# Design review of a nanobody against Shewanella ACP phosphodiesterase

The starting design is a 122-residue nanobody that meets its target, ACP phosphodiesterase from Shewanella, mainly through CDR3 and one face of the framework. All structures and binding effects here come from computation, not measurement.

Target sequence: MNFLAHLHLADISDTHLVANLSGDFAKGNIEQHPKHLQQGIWLHRQIDQITDSHEIIIDLLKLFPKTSRRVAPILVDLVFDHYLAFYWEEYHHQPLDEFCQKAYHQLSTTLELPPTLQAIAPQIIQQDWLSSYQTRQGLDQAIKGVSRRLSKPELFDHAIKDIDKIYIDIEIAFRTFYPQLMAYSRLYSRKTPAAYLP

Starting design: QVQLQESGGGSVQAGGSLTLSCAASGYTSGIKSTGWFRQAPGKENEGVAAINISDGDTTYADSVKGRFTISRDNAKDTVYLRMNSLKPEDTAIYYCASTNRDILLDSFYNYWGQGTQVTVSS

Folding the sequences together gives this model.
Amino acid sequence: MNFLAHLHLADISDTHLVANLSGDFAKGNIEQHPKHLQQGIWLHRQIDQITDSHEIIIDLLKLFPKTSRRVAPILVDLVFDHYLAFYWEEYHHQPLDEFCQKAYHQLSTTLELPPTLQAIAPQIIQQDWLSSYQTRQGLDQAIKGVSRRLSKPELFDHAIKDIDKIYIDIEIAFRTFYPQLMAYSRLYSRKTPAAYLP
Amino acid sequence: QVQLQESGGGSVQAGGSLTLSCAASGYTSGIKSTGWFRQAPGKENEGVAAINISDGDTTYADSVKGRFTISRDNAKDTVYLRMNSLKPEDTAIYYCASTNRDILLDSFYNYWGQGTQVTVSS
């Protein structure tokens, strides 16, 4: 899952939003990270593990052309954030803009963030990355942004075109899978190992 | 669930060699990439090397190219890091990590070992 989904799943699970977002930047064992981030990082890893092994996701990944297959899981994560933002009112009671401001405030006030997240946090907030996922143009810009940060950006050369071919299949997969992931996230937040609780 | 166990760490003099091992157990059939990461005192955790479990494709950090070799034994669910021509700056805790993603060191890694210390004295 990508940034908006992890923030959303943390919120509906009554766990720290930015601690969950930090899981994308937290390397190594959970216990070596600041105590206030540990539950969020743990839940983040559970969400990604169930997502990557789920039959809906495995079957969706098989639909990607060979030209983008190696980066298909990243593309699914980004397109899922796009659909979450697009259908936001179906998945959360707060308007998207209010939720994004809550997330940005927490991002700006949380101490001891992973250094990479701390470095990019001003850009996430100033450029309103989370709301930008609502539109296809915002999605396409996010894909280009991710490709420039990776060691082999050429793996994304066909990504936008390949997404076009299966855009509706990805939507169907999102609308079927994401409610199950929401239920899983609520359940697993209550199963947080005692060692990782704040 | 996947459990990872590192072994083979220790102390060597500069110019020496070590081989690290990472044994995977549990539900390993979903793993697509395994990598080695390291954290030196006062520094961020950095990717060292990664290997694709199915096709053997590899990548290396620039700082270790030509000195380190990552390899796999799929029959034993084990990945190795052979470290030659070790330098004092290679001193770190080395972590094995695994992911269901197929972009080597660029992947998000969800399964981590406990780490093994490598110390290189001048």
């Amino acid at each position: 899952m990508n940034f908006l989904a992890h923030l959303h799943l943390a919120d509906i699970s009554d766990t720290h939003l930015v601690a969950n977002l930090s899981g994308d930047f937290a390397k190594g064992n959970i216990e070596q990270h600041p105590k206030h981030l540990q539950q969020g990082i743990w839940l983040h890893r559970q969400i990604d593990q169930i997502t990557d092994s789920h039959e809906i996701i495995i079957d969706l990944l098989k639909l990607f052309p060979k030209t983008s297959r190696r980066v298909a899981p990243i593309l699914v994560d980004l397109v899922f954030d796009h659909y979450l933002a697009f259908y936001w009112e179906e998945y959360h009671h707060q308007p998207l803009d209010e939720f994004c401001q809550k997330a940005y405030h927490q991002l700006s006030t949380t101490l001891e963030l992973p250094p990479t997240l701390q470095a990019i946090a001003p850009q996430i907030i100033q450029q309103d990355w989370l709301s930008s996922y609502q539109t296809r143009q915002g999605l396409d810009q996010a894909i280009k942004g991710v490709s420039r940060r990776l060691s082999k950006p050429e793996l994304f050369d066909h990504a936008i075109k390949d997404i076009d071919k299966i855009y509706i299949d990805i939507e169907i997969a999102f609308r079927t899978f994401y409610p199950q992931l929401m239920a899983y996230s609520r359940l697993y937040s209550r199963k947080t190992p005692a060692a990782y609780l704040p | 669930q996947v459990q990872l166990q590192e072994s083979g760490g220790g102390s060597v003099q500069a110019g020496g060699s070590l081989t690290l091992s990472c044994a995977a157990s549990g539900y390993t059939s979903g793993i697509k990439s395994t990598g080695w990461f390291r954290q030196a005192p006062g520094k961020e955790n950095e990717g060292v090397a990664a290997i694709n479990i199915s096709d053997g494709d590899t990548t290396y950090a620039d700082s270790v190219k030509g000195r380190f070799t990552i390899s796999r034994d799929n029959a034993k669910d084990t990945v190795y890091l052979r470290m030659n021509s070790l330098k004092p700056e290679d001193t770190a805790i080395y972590y094995c990590a695994s992911t269901n993603r197929d972009i080597l060191l660029d992947s998000f890694y969800n399964y981590w070992g406990q780490g093994t210390q490598v110390t290189v004295s001048s």

Numbering is sequential along each chain and follows no antibody scheme. In CDR3, Arg101 forms salt bridges with target Asp52 and Asp77, Ile103 rests on target Ile74, and Asp106 hydrogen-bonds to target Ser151. In CDR2, Asp57 pairs with target Arg70 and Lys152. The framework lies against target Lys27, Gly28, Asn29, Gln32 and Pro115. Each round modifies the working design, the best one so far.

Round 1. I103P replaces the CDR3 isoleucine resting on target Ile74. Predicted affinity is lower, so Ile103 stays. Proline finds no lasting contact, and neighboring binder Asp102 loses its backbone hydrogen bond to target Arg70. The ring probably both removes hydrophobic packing and distorts the loop.

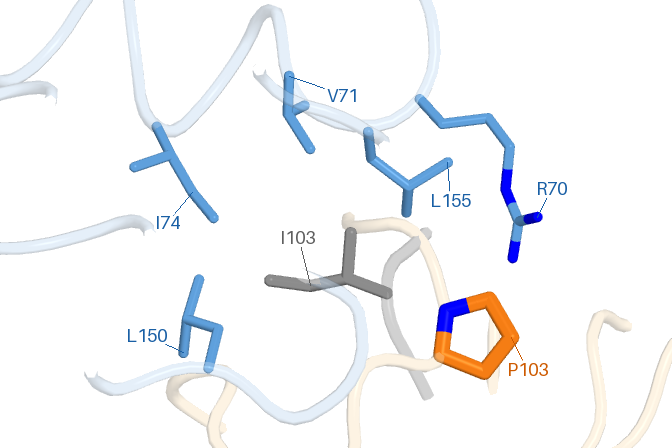
I103P near target Arg70, Val71 and Ile74, with the old side chain gray, the new one orange and target residues blue. Only one of the repeated predictions is pictured each time, with dashes for its possible hydrogen bonds; the text follows the consensus of the predictions, so the two can differ.

Round 2. F108Y adds a hydroxyl to the CDR3 ring lying against target Asp24. Predicted affinity is essentially unchanged, and the substitution is not kept. Tyrosine also reaches target His44 and Asp48, hydrogen-bonding to the latter, which may only repay the cost of displacing water.

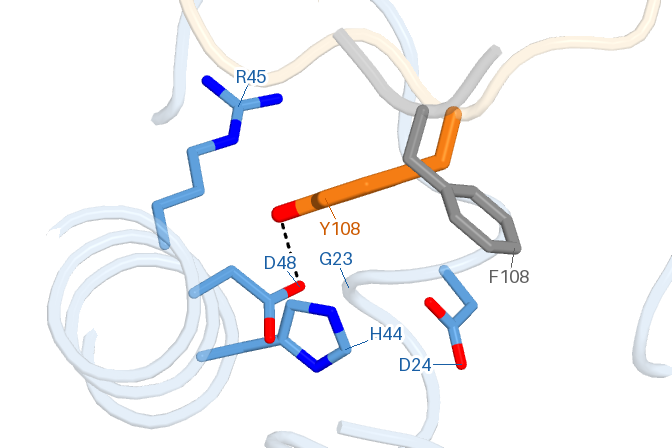
F108Y beside target Asp24, His44 and Asp48.

Round 3. Y109F removes the hydroxyl from a CDR3 residue that grazes target Arg45. The result is a predicted gain, and Phe109 enters the working design. It touches Arg45 just as lightly, so the contacts do not explain the difference.

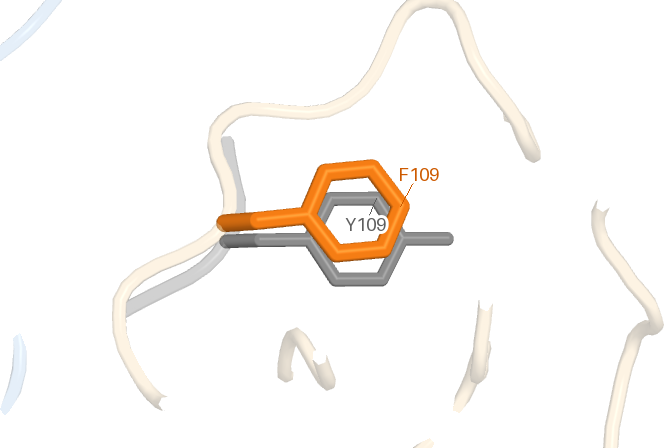
Y109F, with no target residue near enough to draw.

Round 4. D57Y+R101Y+N110K+Y111K replaces Asp57, paired with target Arg70 and Lys152, and Arg101, paired with target Asp52 and Asp77. In CDR3, Asn110 skims target Arg45, Asp48 and Gln49, and Tyr111 leans on that glutamine. Predicted affinity is far lower, and the set is dropped. No reliable pose emerges. Removing both salt-bridging side chains is a plausible cause, though no substitution is isolated.

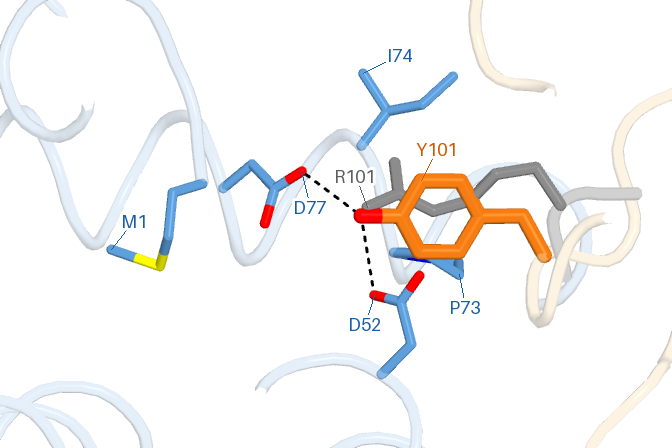
R101Y among target Asp52, Pro73, Ile74 and Asp77.

Round 5. G30L+N52V+N100Q+D102E spans all three CDRs. Gly30 has no regular partner, Asn100 meets target Asp52, and Asn52 brushes target Arg70, which Asp102 holds by a salt bridge and a backbone hydrogen bond. The set is computed to be favorable and is carried forward. Leu30 just reaches target Ser53, Val52 and Gln100 keep the same partners, and Glu102 retains only the backbone bond. Binder Asn110 settles against target Arg45, but these modest changes offer no clear cause.

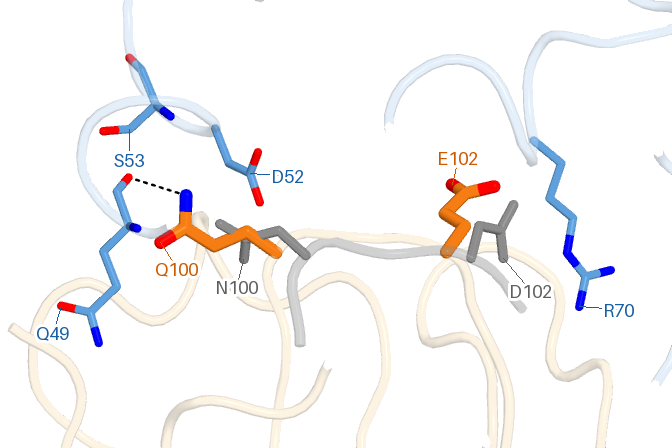
N100Q+D102E with target Gln49, Asp52, Ser53 and Arg70.

Round 6. V52N+Q100N+F109Y restores three starting residues. Val52 grazes target Arg70, Gln100 lies on target Asp52, and Phe109 has no consistent contact. The variant is inferior by the score and is set aside. Asn100 adds a hydrogen bond to target Asp52, while the binder loses packing at target Arg45 and a backbone bond to target Asn29. Undoing round 3 may contribute.

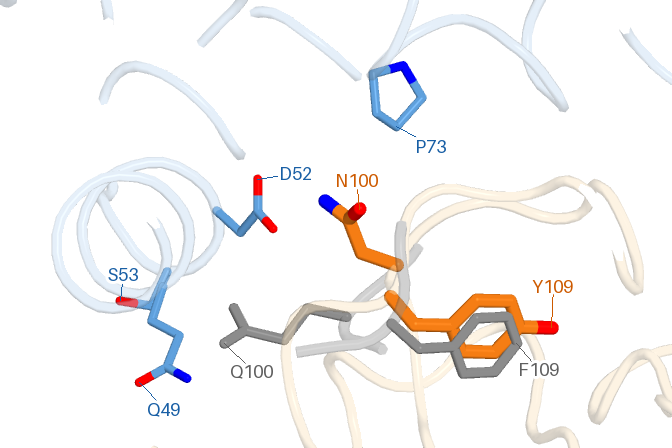
Q100N+F109Y with target Gln49, Asp52, Ser53 and Pro73.

Round 7. I53L alters a CDR2 residue with no stable target contact. The two designs are about level by the score, and Ile53 remains. Leucine also finds no partner, as might be expected of a conservative exchange outside the contact surface.

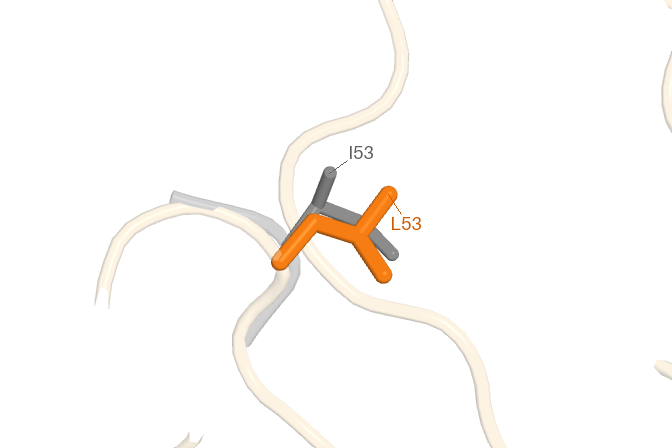
I53L, with no target residue within drawing range.

Round 8. L30F+E102I+S107N+Y111V changes Leu30 and Ser107, which lightly touch target Ser53 and Asp24 respectively, along with Glu102, backbone-bonded to target Arg70, and Tyr111, resting on target Gln49. This is predicted to diminish binding and is discarded. Phe30 sits more fully on Ser53 and Asn107 stays marginal. Ile102 meets Arg70 without the hydrogen bond, and the shorter Val111 hardly reaches Gln49; either could account for the loss.

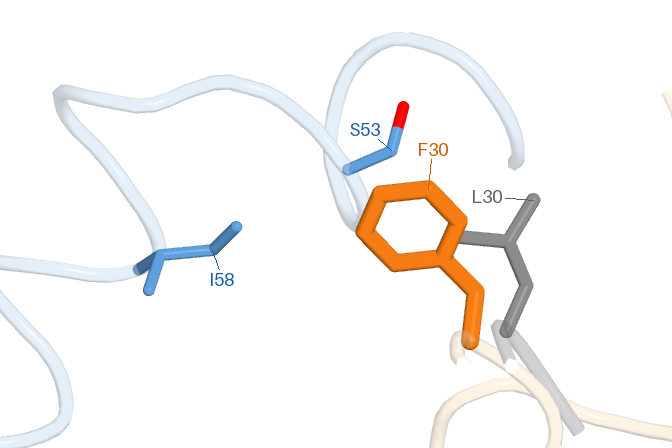
L30F near target Ser53 and Ile58.

Round 9. Q100N+L104P+F108Y falls within CDR3. Gln100 contacts target Asp52, Leu104 skims target Arg70 and Lys152, and Phe108 only brushes target Asp24, Ile74 and Leu150. Predicted affinity is higher, and this becomes the working design. Asn100 adds target Pro73, Pro104 rests on target Lys152, and Tyr108 nestles against target Ile74, Val146 and Leu150. Binder Gln1 and Val2 now reach target Gln49, and binder Tyr27 meets target Ser53, although some contacts with target Lys27 and Arg70 go. Since F108Y alone was neutral, its changed surroundings, perhaps a proline-stiffened loop, may steer it onto this hydrophobic patch.

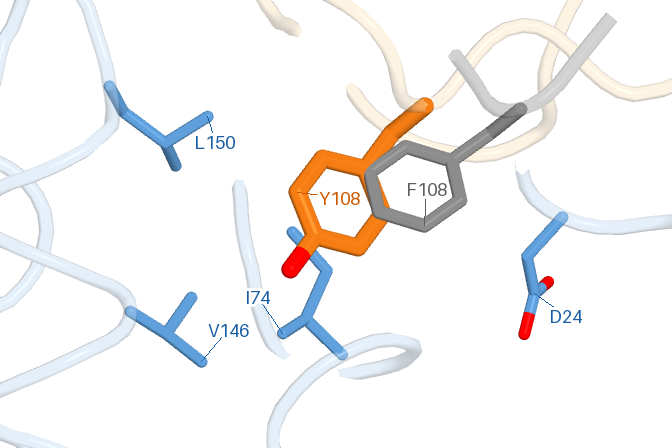
F108Y with target Asp24, Ile74, Val146 and Leu150.

Round 10. L30Q puts an amide in place of the CDR1 leucine now lying across target Asp52 and Ser53. A predicted loss follows, and Leu30 is retained. Glutamine scarcely touches Ser53, the pose shifts, and binder Gln1, Val2 and Tyr27 lose their contacts. Leucine's nonpolar bulk probably helps seat this edge of the interface.

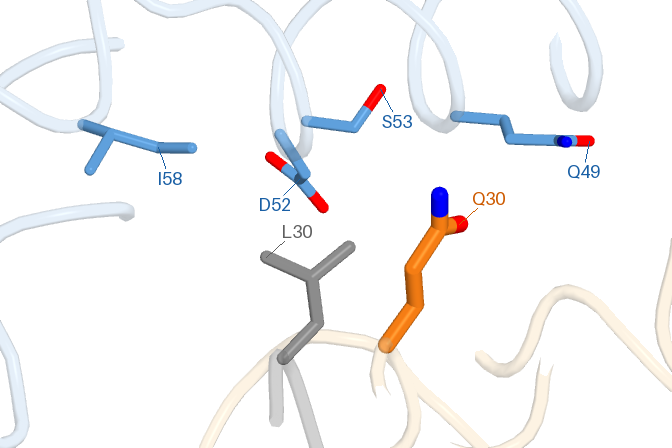
L30Q beside target Gln49, Asp52, Ser53 and Ile58.

Round 11. T99S+P104F+N110K replaces Thr99, which has no steady partner, Pro104 on target Lys152, and Asn110, now hydrogen-bonded to target Asp52. The combination is computed to be strongly unfavorable and is not adopted. Ser99 and Phe104 make no lasting contact, while Lys110 bonds to target Asp24, Asp48 and His44. The pose moves and the contacts of binder Gln1, Val2 and Tyr27 disappear, suggesting that new salt bridges cannot offset the disturbed fit.

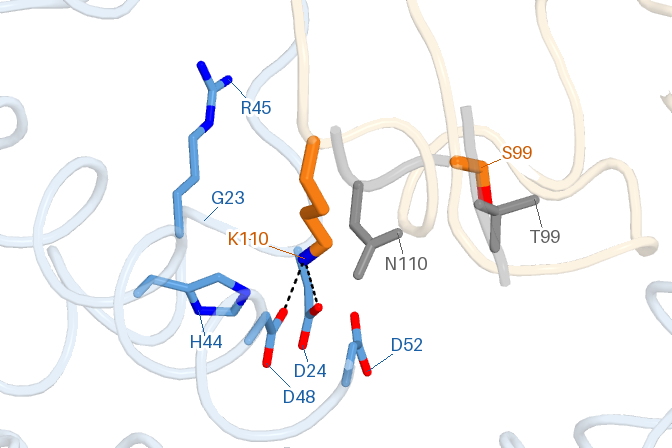
N110K+T99S with target Asp24, His44, Asp48 and Asp52.

Round 12. R101Y exchanges the arginine that lies along target Pro73 and Ile74 and pairs with target Asp77. The predicted loss is large, so Arg101 stays. Tyrosine preserves the packing but cannot form the salt bridge, and binder Asp55 also loses its pairing with target Arg70. The positive charge facing Asp77 therefore appears central.

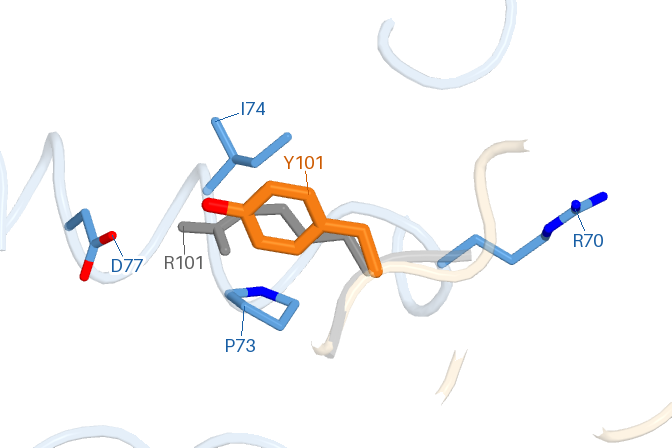
R101Y near target Arg70, Pro73, Ile74 and Asp77.

Round 13. S33A removes a hydroxyl from a CDR1 residue without a regular target partner. It is inferior by the score, and Ser33 remains. Alanine likewise makes no contact, yet hydrogen bonds from binder Val2 to target Gln49 and binder Tyr95 to target Asn29 vanish. Serine may support the loop internally; its own contacts give no explanation.

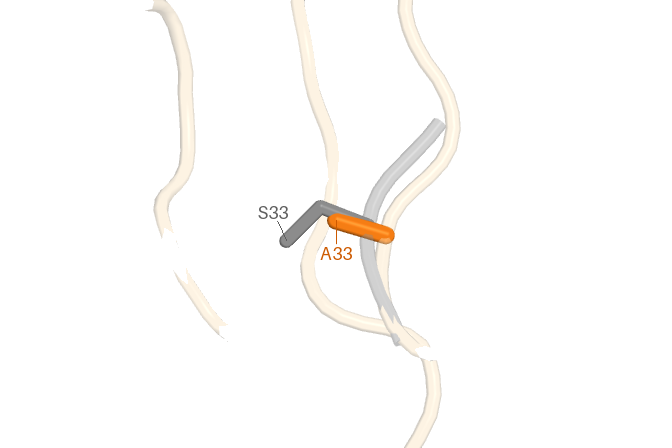
S33A, with no target residue close enough to show.

Round 14. S33A+T34V+N100Q+L105S changes two CDR1 residues lacking stable contacts, plus Asn100 on target Asp52 and Pro73, and Leu105, which grazes target Ser151. Predicted affinity is lower, leaving the working design unchanged. Ala33 and Val34 remain unengaged, Gln100 loses Pro73, and Ser105 brushes target Leu150. The pose shifts, releasing the contacts of binder Gln1, Val2 and Tyr27. S33A, unfavorable alone, may explain part of this.

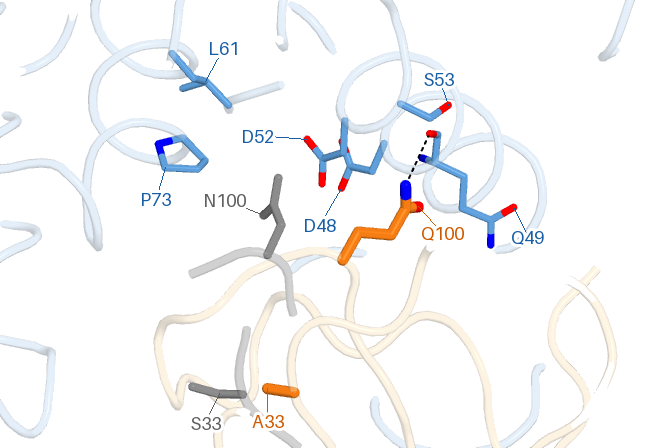
N100Q+S33A with target Gln49, Asp52, Ser53 and Pro73.

Round 15. P104N+D106L+N110V+Y111F replaces Pro104 on target Lys152 and three hydrogen-bonding residues: Asp106, bonded to target Ser151, and Asn110 and Tyr111, both bonded to target Asp52. The set is predicted to diminish binding and is dropped. In a shifted pose, Asn104 meets target Arg70, Leu106 makes only glancing contacts, and Val110 and Phe111 rest on target Gln49. The nonpolar replacements cannot supply those hydrogen bonds, a likely shared cause.

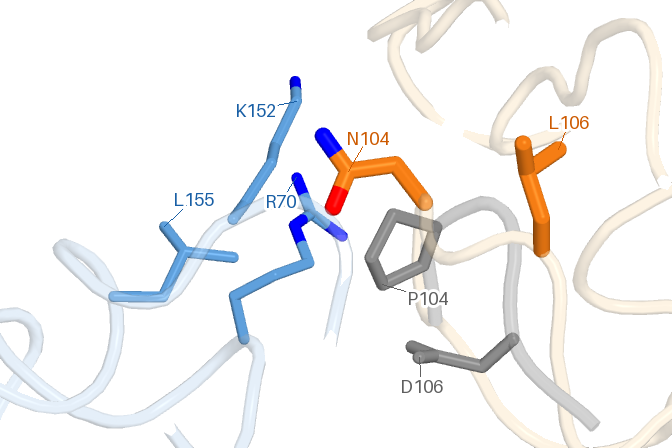
P104N+D106L near target Arg70, Lys152 and Leu155, with the old binder laid onto the new pose.

Round 16. Y27D swaps the CDR1 ring resting on target Ser53 for a short acid. This is computed to be unfavorable, and Tyr27 is kept. Aspartate holds no contact, binder Gln1 and Val2 leave target Gln49, and binder Leu30 leaves target Asp52. Shorter reach, perhaps with repulsion from Asp52, could be responsible.

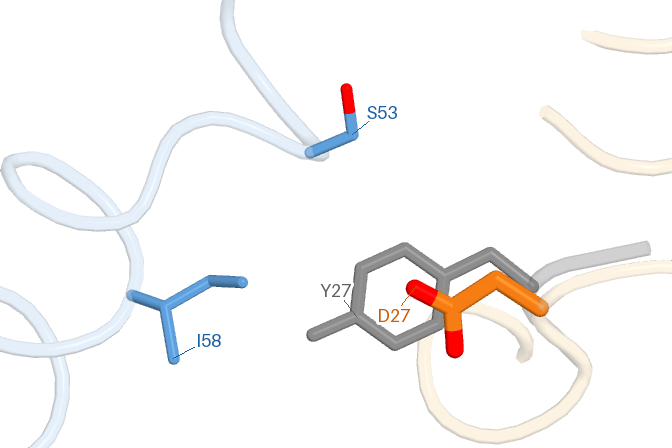
Y27D near target Ser53 and Ile58.

Round 17. L30M+P104V+S107L+Y108R alters Leu30 on target Asp52 and Ser53, Pro104 on target Lys152, Ser107 grazing target Asp24, and Tyr108 on the hydrophobic patch. The variant is far inferior by the score and is discarded. Met30 keeps only Ser53, Val104 skims Lys152, and Leu107 has no partner. As the pose shifts, Arg108 pairs with target Asp24 and Asp77. Vacating the patch is probably costly, though the other substitutions may share responsibility.

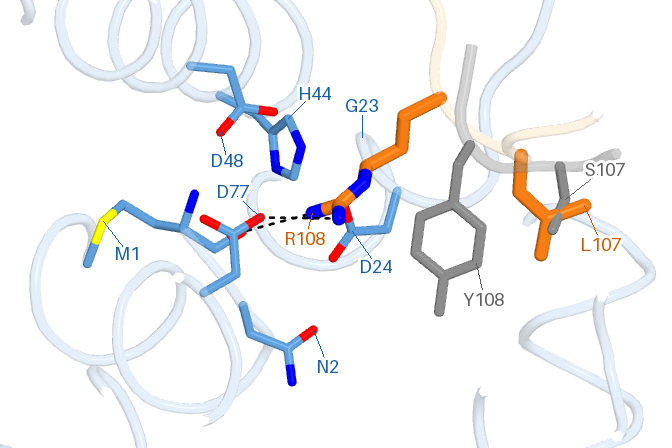
Y108R+S107L with target Met1, Asp24, Asp48 and Asp77.

Round 18. Y27Q places a neutral amide where the tyrosine meets target Ser53. The outcome is a predicted loss, and tyrosine stays. Glutamine only brushes Ser53, and binder Gln1 and Val2 again lose target Gln49. Since both acidic and neutral replacements fall short, the ring's broad surface probably matters more than charge.

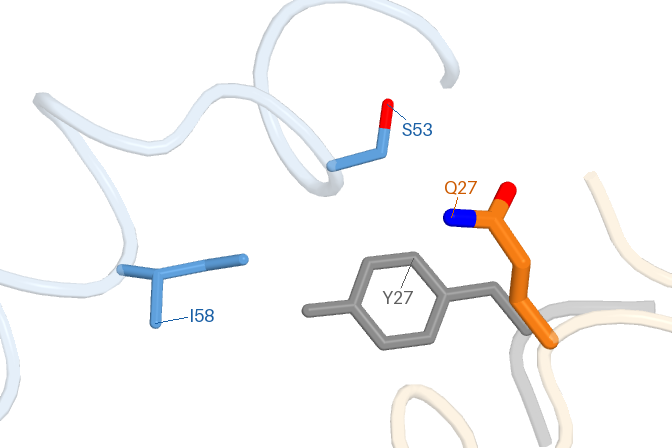
Y27Q beside target Ser53 and Ile58.

The best design overall comes from round 9 and carries G30L+N52V+D102E+L104P+F108Y+Y109F. Its predicted affinity is far higher than that of the start, and its interface is modelled with confidence.

Final design: QVQLQESGGGSVQAGGSLTLSCAASGYTSLIKSTGWFRQAPGKENEGVAAIVISDGDTTYADSVKGRFTISRDNAKDTVYLRMNSLKPEDTAIYYCASTNREIPLDSYFNYWGQGTQVTVSS

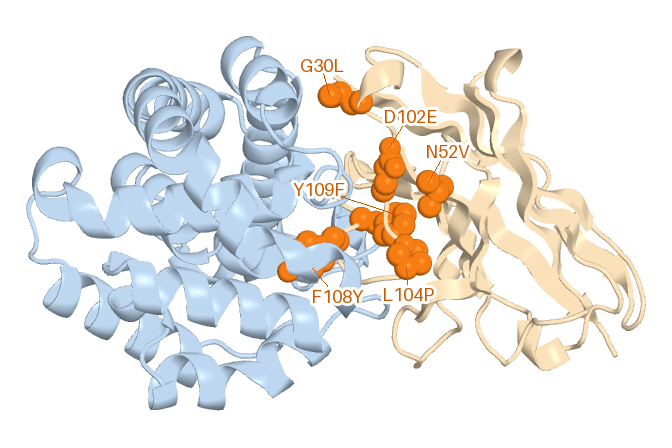
The final complex, with the target pale blue, the binder pale orange and side chains that differ from the start as orange spheres.

The predictions favor a binder that matches the target's charges at specific places. Binder Arg101, facing target Asp77, has the strongest support from a single substitution. In the final model, the acidic binder residues Asp55 and Glu102 pair with target Arg70, and binder Asp57 with target Lys152. Hydrogen-bonding side chains appear to suit binder position 106, facing target Ser151, and positions 110 and 111, facing target Asp52, although these were changed only in groups.

For packing, the predictions favor an aromatic residue at binder position 27 and leucine at 30, both over target Ser53. Pro104 and Tyr108 are favored as a set with Asn100, placing the tyrosine on target Ile74, Val146 and Leu150. Framework Tyr95 and Trp112 cover the target loop around Gly28. Binder Ser33, Ile103 and Phe109 are each preferred to the one alternative tried, despite having no steady contact in the final model.

The predictions argue against neutralizing Arg101, placing proline at binder position 103, or using the polar replacements tried at 27 and 30. Sets that put a positive charge at 108 or 110 fare especially poorly, even when new salt bridges form. What they favor is the pose that keeps the binder's N-terminus and CDR1 against target Gln49 and Ser53.